# Mutating a minibinder against the Tol-pal system-associated acyl-CoA thioesterase

The target is the Tol-pal system-associated acyl-CoA thioesterase from Pseudomonadota.

Target sequence: MATVSLLQAQFSWPIRVYYEDTDSGGVVYHSNYLNFMERARTEWLRSLGYEQTLLKDQLGVLFVVHDLSITYQRPAKFNDELNVECRLNKIGRSSLQFEQVIKRGTETLSKALVGVVCIDAEQFKPVSIPAQMKAKMEKL

Starting binder: RRYIYRLFGFALRLDADALRVEVERVGDRYVVTITAFDRATGFTFRARLTQSRAEAERILRELAQ

Co-folded model of the target and the binder:
Amino acid sequence: MATVSLLQAQFSWPIRVYYEDTDSGGVVYHSNYLNFMERARTEWLRSLGYEQTLLKDQLGVLFVVHDLSITYQRPAKFNDELNVECRLNKIGRSSLQFEQVIKRGTETLSKALVGVVCIDAEQFKPVSIPAQMKAKMEKL
Amino acid sequence: RRYIYRLFGFALRLDADALRVEVERVGDRYVVTITAFDRATGFTFRARLTQSRAEAERILRELAQ
């Protein structure tokens, strides 16, 4: 039995909201919260020594989002300084689950659970997460 | 159509007739569920977005673009 929530890694990525992120009223588009979260996951992976372009080229794998649950609690607005927190909740054979939170100071604006699957870059089928990557993730 | 393309950050072009959007009220919140299927690869994607009614309507308008 893999014990859920034993693995805790807290990573935070800063985002400044620009006009391009917002509608005419200065409120961030719902889709841009997902973009901010993707940036945080990308930088989390980079902090472990893995760039996504090299994953495909050297390891033959990609990580793709297959499941997402997100709650929008309070709006982010133009010129806000946000922190996108990224925590790895679960590590499976071919899958990862992230818990992500977008904050403005101490105020939580949005929370998400993001399911990611490791796939073969050519066949587009689930494959095991490369062992060396999984080992690094488990030590966090 | 490229509905899901802009909502999820990863660039995955999906056939429009492989996209399903459902809306459900849960308490005082609304859950918009987006399910997408790419026929070429067999890949399935699902998102559940929870917010107020007004925000759910806004999300649905964004998806229609």

All structures and binding outcomes here are computed predictions, and none has been checked by experiment.

## The binder's third strand and second helix

The first mutant changes binder Leu49 to Phe, and predicted binding is weaker. Leu49, on the third strand, rests against target Ile70 and Tyr72. The ring keeps both and also reaches target Leu34, so the contacts alone don't explain the setback.

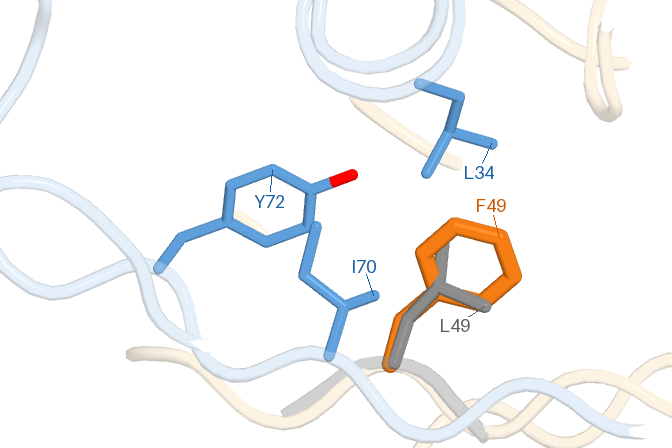
Leu49 to Phe, with the old side chain gray, the new one orange, and target Leu34, Ile70 and Tyr72 blue. These views use one predicted model apiece and draw its polar contacts as dashes; only those that persist from model to model count as bonds in the text.

Phe45 to Trp with Glu62 to Tyr also weakens predicted binding. On the strand, Trp45 adds target Val64 to its neighbors Val65 and His66, while Tyr62, on the second helix, loses the glutamate's contact with target Tyr29. The binder shifts, perhaps to accommodate the larger rings.

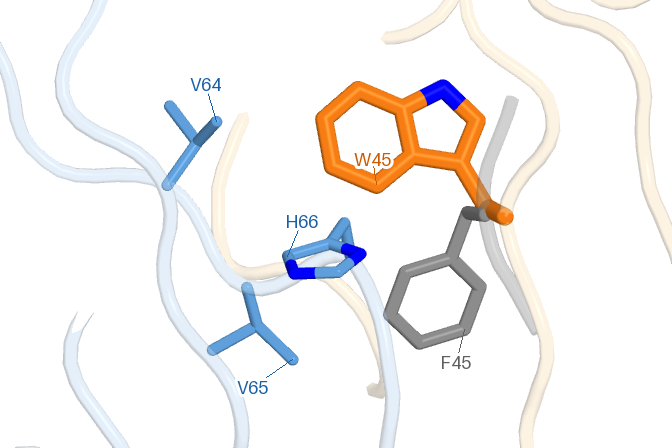
Phe45 to Trp beside target Val64, Val65 and His66.

Predicted binding is weaker with Glu62 to Gln alone. The amide stays against target Tyr29 and adds hydrogen bonds to target His30, but binder Arg29 loses its hydrogen bond to the backbone of target Tyr72. That loss, or the missing charge, may outweigh the local gain.

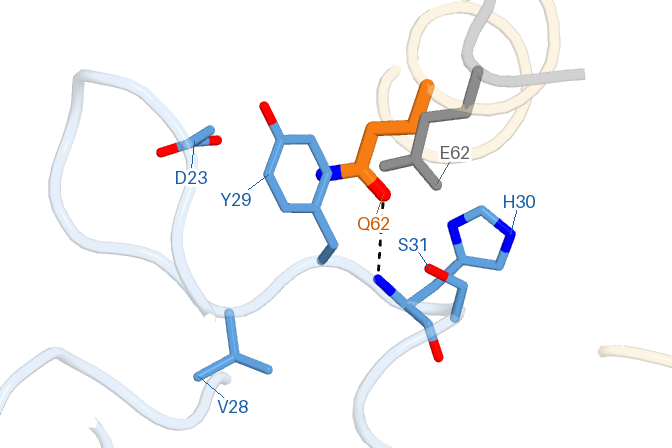
Glu62 to Gln near target Tyr29, His30 and Ser31.

Shortening two side chains, Leu49 to Val and Glu62 to Asp, gives weaker predicted binding. Val49 still touches target Ile70 and Tyr72, and Asp62 hydrogen-bonds to target Tyr29 instead of lying against it. The binder moves, and neither mutation can be blamed separately.

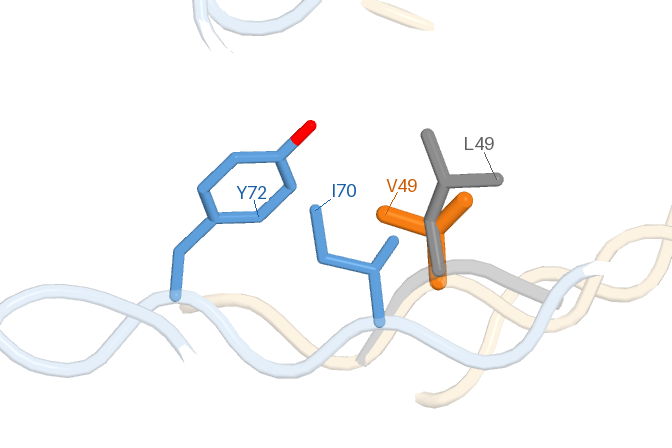
Leu49 to Val beside target Ile70 and Tyr72.

With Gly9 to His and Ile59 to Ser, predicted binding is far weaker. Binder loop position 9 only grazes the target in either form. On the second helix, Ser59 replaces packing against target His30 with a hydrogen bond, which may be poor compensation for the lost nonpolar surface.

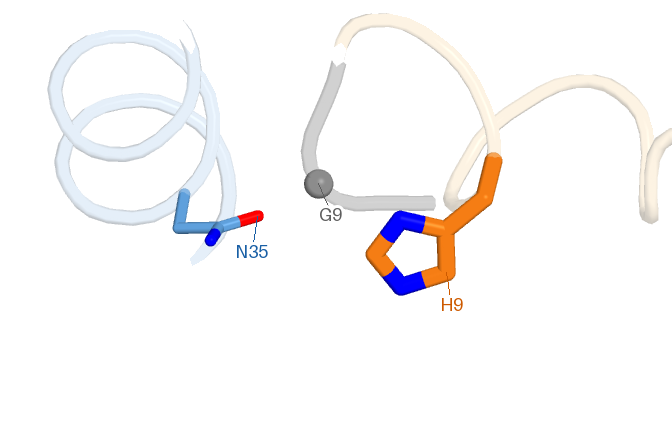
Gly9 to His near target Asn35, with the old binder laid onto the new pose.

Gln51 to Asn plus Glu62 to Met makes predicted binding much weaker too. Strand position 51 leaves target Tyr72 to hydrogen-bond with target His30, and Met62 hardly reaches target Tyr29. The binder thus shifts and gives up packing against both tyrosines, a plausible cause of the drop.

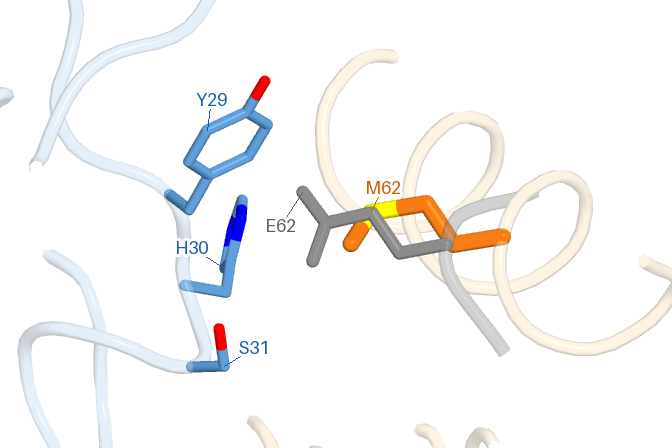
Glu62 to Met near target Tyr29, His30 and Ser31.

The mutant combining Arg29 to Leu and Arg46 to Phe has weaker predicted binding. Phe46 preserves the backbone hydrogen bonds to target His66 and Leu68, and lies against target Asp67, an unnatural partner for a nonpolar ring. Leu29, on the second strand, cannot replace the arginine's hydrogen bond to target Tyr72, and the pose changes.

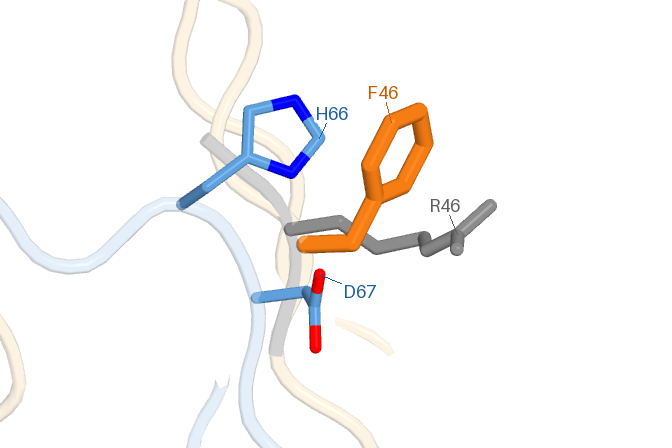
Arg46 to Phe beside target His66 and Asp67.

Leu49 to Ile weakens predicted binding. Contacts with target Ile70 and Tyr72 persist, so there is no obvious cause beyond a possible preference for leucine's shape. The starting binder remains the parent sequence.

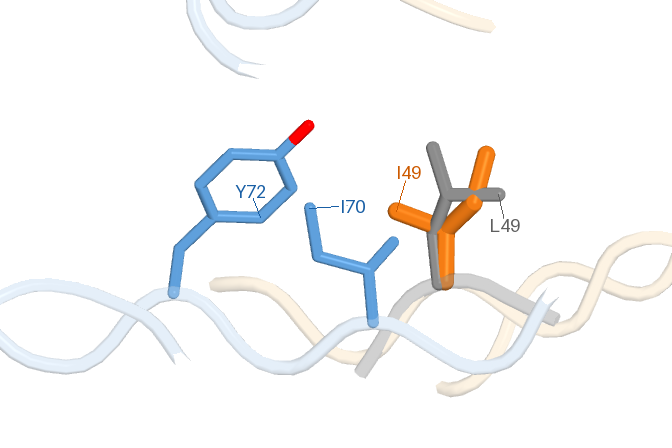
Leu49 to Ile beside target Ile70 and Tyr72.

## The binder's first helix, its loop and the third strand

Phe10 to Arg together with Phe43 to Leu makes predicted binding stronger. On the strand, Phe43 lies against target Val64 and His66, whereas Leu43 settles on target Val117 and Pro126. In the loop, Phe10 only skims target Glu38, and Arg10 has no lasting contact in this model.

The binder also repositions, bringing in its first helix: Tyr3 packs against and hydrogen-bonds to target His30, and Arg6 meets target Ser31. This wider footprint may explain the gain, although neither mutation can take sole credit. Both are carried into the new parent sequence.

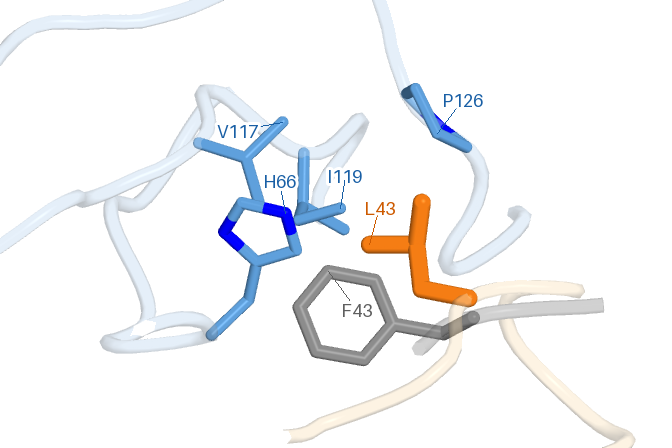
Phe43 to Leu among target His66, Val117, Ile119 and Pro126, with the old binder laid onto the new pose.

On this background, Leu49 to Phe again gives weaker predicted binding. Leu49 now touches only target Ile70. The ring regains target Tyr72, but binder Arg6 comes away from target Ser31, suggesting that bulk here has a cost elsewhere.

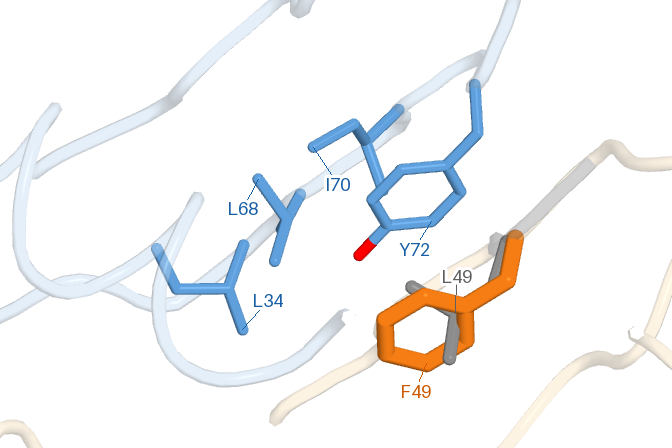
Leu49 to Phe among target Leu34, Leu68, Ile70 and Tyr72.

Predicted binding weakens with Phe8 to His and Gln51 to Asn. The smaller, more polar His8 in the loop scarcely reaches target Val65, and the shorter Asn51 nearly loses target Tyr72. As the binder shifts, its Tyr3 and Arg6 also lose their contacts.

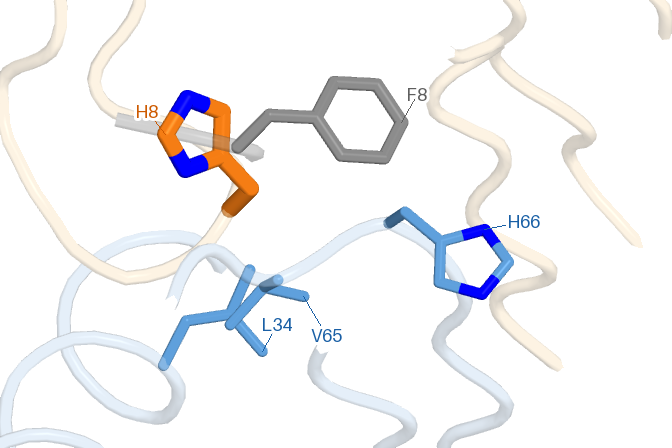
Phe8 to His near target Leu34, Val65 and His66.

Changing Thr50 to Ile leaves predicted binding weaker. Backbone hydrogen bonds to target Ile70 and Tyr72 hold, and the side chain touches target Ile70 as well as Thr71. However, binder Leu49 loses target Ile70 and binder Leu12 loses target Val64, so the packing seems merely redistributed.

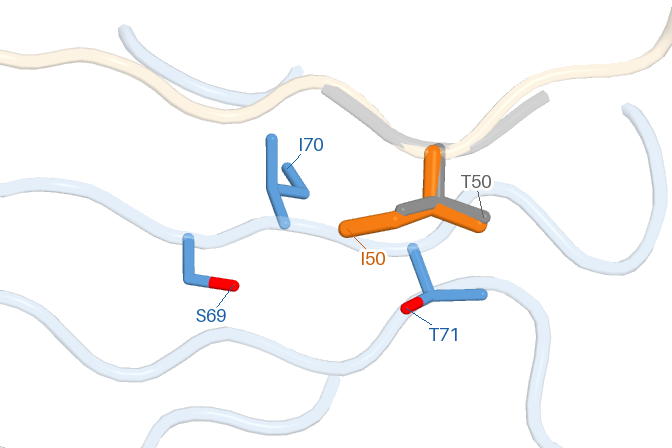
Thr50 to Ile beside target Ser69, Ile70 and Thr71.

The single mutation Tyr3 to Asp makes predicted binding far weaker. The short carboxylate provides neither the packing nor the hydrogen bond that tyrosine offers target His30, and binder Arg6 loses target Ser31. This supports the idea that the first helix has become an important anchor.

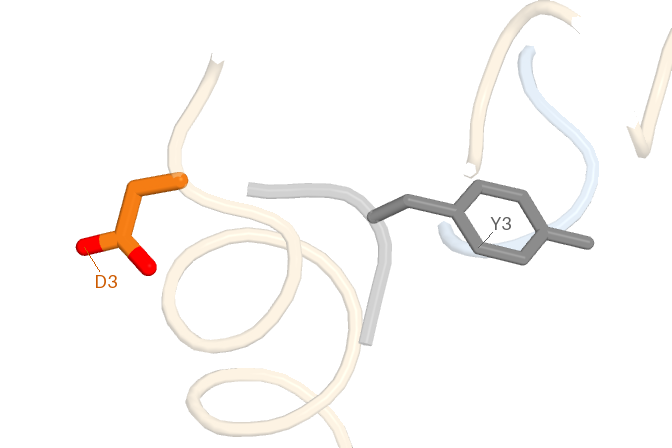
Tyr3 to Asp, with the old binder laid onto the new pose and no target residue close enough to draw.

Much weaker predicted binding follows Leu12 to Met with Leu49 to Ala. Loop residue Leu12 sits against target Val64 and Phe124, while Met12 only brushes target Val65. Ala49 touches target Tyr72 instead of Ile70, and the first helix loses its contacts. Either mutation could be loosening the nonpolar packing that positions the binder.

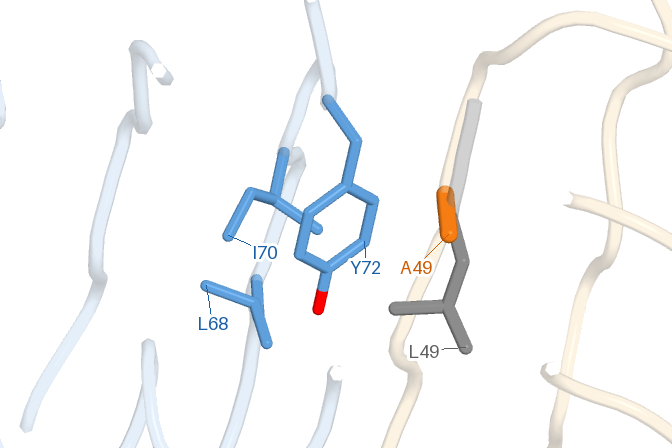
Leu49 to Ala near target Leu68, Ile70 and Tyr72.

With Gly9 to Pro, predicted binding is stronger. Neither residue holds a contact with the target, and binder Leu12 and Leu49 lose target Val64 and Ile70, respectively. Proline restricts the backbone, so it may favor a useful loop shape. This mutant becomes the parent sequence, and in its model the neighboring Arg10 forms a salt bridge with target Glu38.

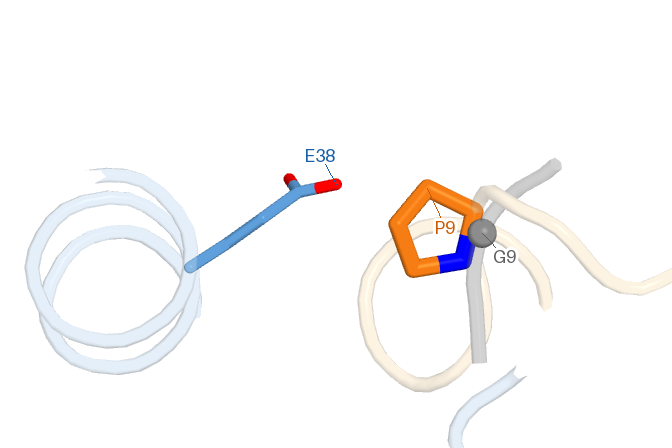
Gly9 to Pro near target Glu38.

## The strand pairing and its flanks

Ala47 to Gly with Thr50 to Ile weakens predicted binding. Without its methyl group, position 47 almost loses target Leu68, and glycine generally suits strands poorly. Ile50 keeps the threonine's contacts, but it was unfavorable alone and may contribute here too.

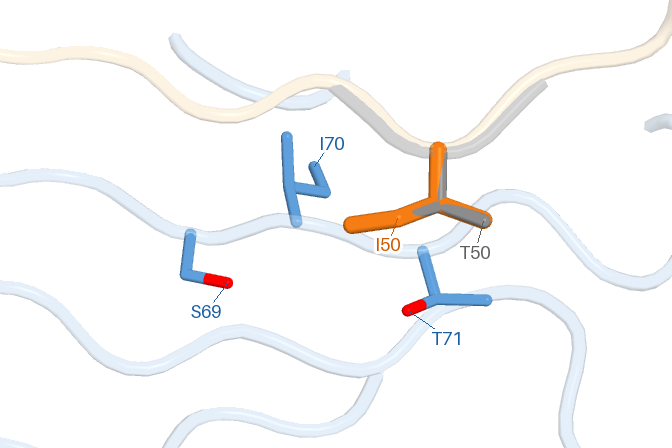
Thr50 to Ile alongside target Ser69, Ile70 and Thr71.

Predicted binding is far weaker for Arg10 to Asn combined with Leu43 to Phe. The neutral Asn10 loses the salt bridge to target Glu38. Phe43 keeps target Val117 and Pro126 and adds Val64 and Ile119, yet binder Tyr3 leaves target His30 and binder Arg6 leaves target Tyr29. Extra packing at one end apparently cannot repay these losses.

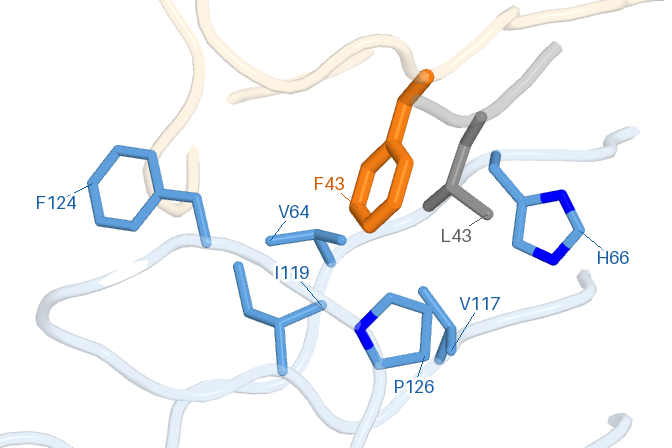
Leu43 to Phe among target Val64, Val117, Ile119 and Pro126.

Pairing Arg1 to Gly with Ala11 to Gln yields weaker predicted binding. Binder position 1 has no stable contact either way. In the loop, Gln11 gains target Phe124 while binder Phe8 loses target His66, an exchange that doesn't clearly explain the result.

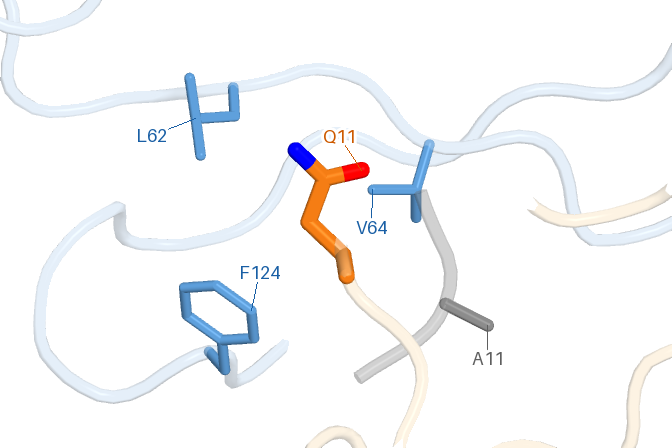
Ala11 to Gln near target Leu62, Val64 and Phe124.

Thr44 to Ser makes predicted binding much weaker. Both side chains only graze target His66, but the binder shifts, and its Tyr3, Arg6 and Phe8 lose packing against target His30, Tyr29 and His66, respectively. Threonine's branched side chain favors strand geometry, so its role may be structural.

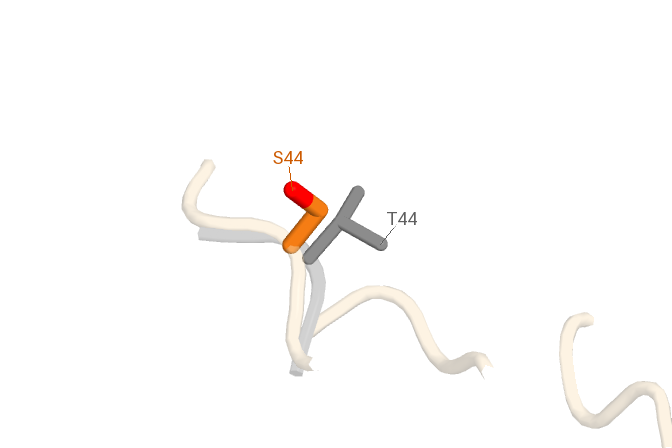
Thr44 to Ser, with no target residue close enough to draw.

## The whole interface

The best design carries Gly9 to Pro, Phe10 to Arg and Phe43 to Leu. Its predicted binding is far stronger than the starting binder's, and its interface is modelled with confidence.

Final binder: RRYIYRLFPRALRLDADALRVEVERVGDRYVVTITAFDRATGLTFRARLTQSRAEAERILRELAQ

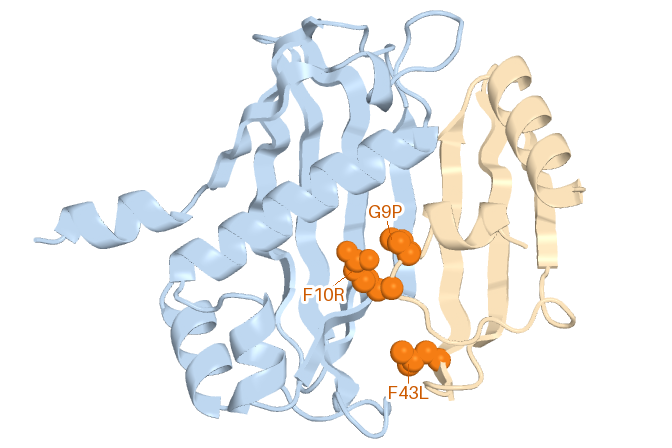
The final complex, with the target pale blue, the binder pale orange and the mutated side chains as orange spheres.

The predictions favor a binder strand that pairs with target His66 through Tyr72, using the backbone at binder positions 46, 48 and 50. Along it, they favor modest nonpolar side chains at 43 and 47, facing target Val117, Pro126 and Leu68, with Phe45 over target Val64 through His66. Thr44, Leu49 and Thr50 each outperform the single substitutions tried. Binder Gln51 and Arg29 supply long polar side chains that reach target Tyr72.

Around that strand, the favored design covers target His30 with aromatic Tyr3 and aliphatic Ile59, and meets target Tyr29 with Arg6 and Glu62. Its loop combines a rigid Pro9 with hydrophobic Phe8 and Leu12, against target Val65 and Phe124. Binder Arg10, Arg46 and Arg58 complement the negative charges of target Glu38, Asp67 and Asp23, though none of these salt bridges is tested alone.

The predictions argue against trading packing near target His30 for short polar side chains, adding bulk that displaces contacts elsewhere, and assuming that a residue with little target contact is free to change.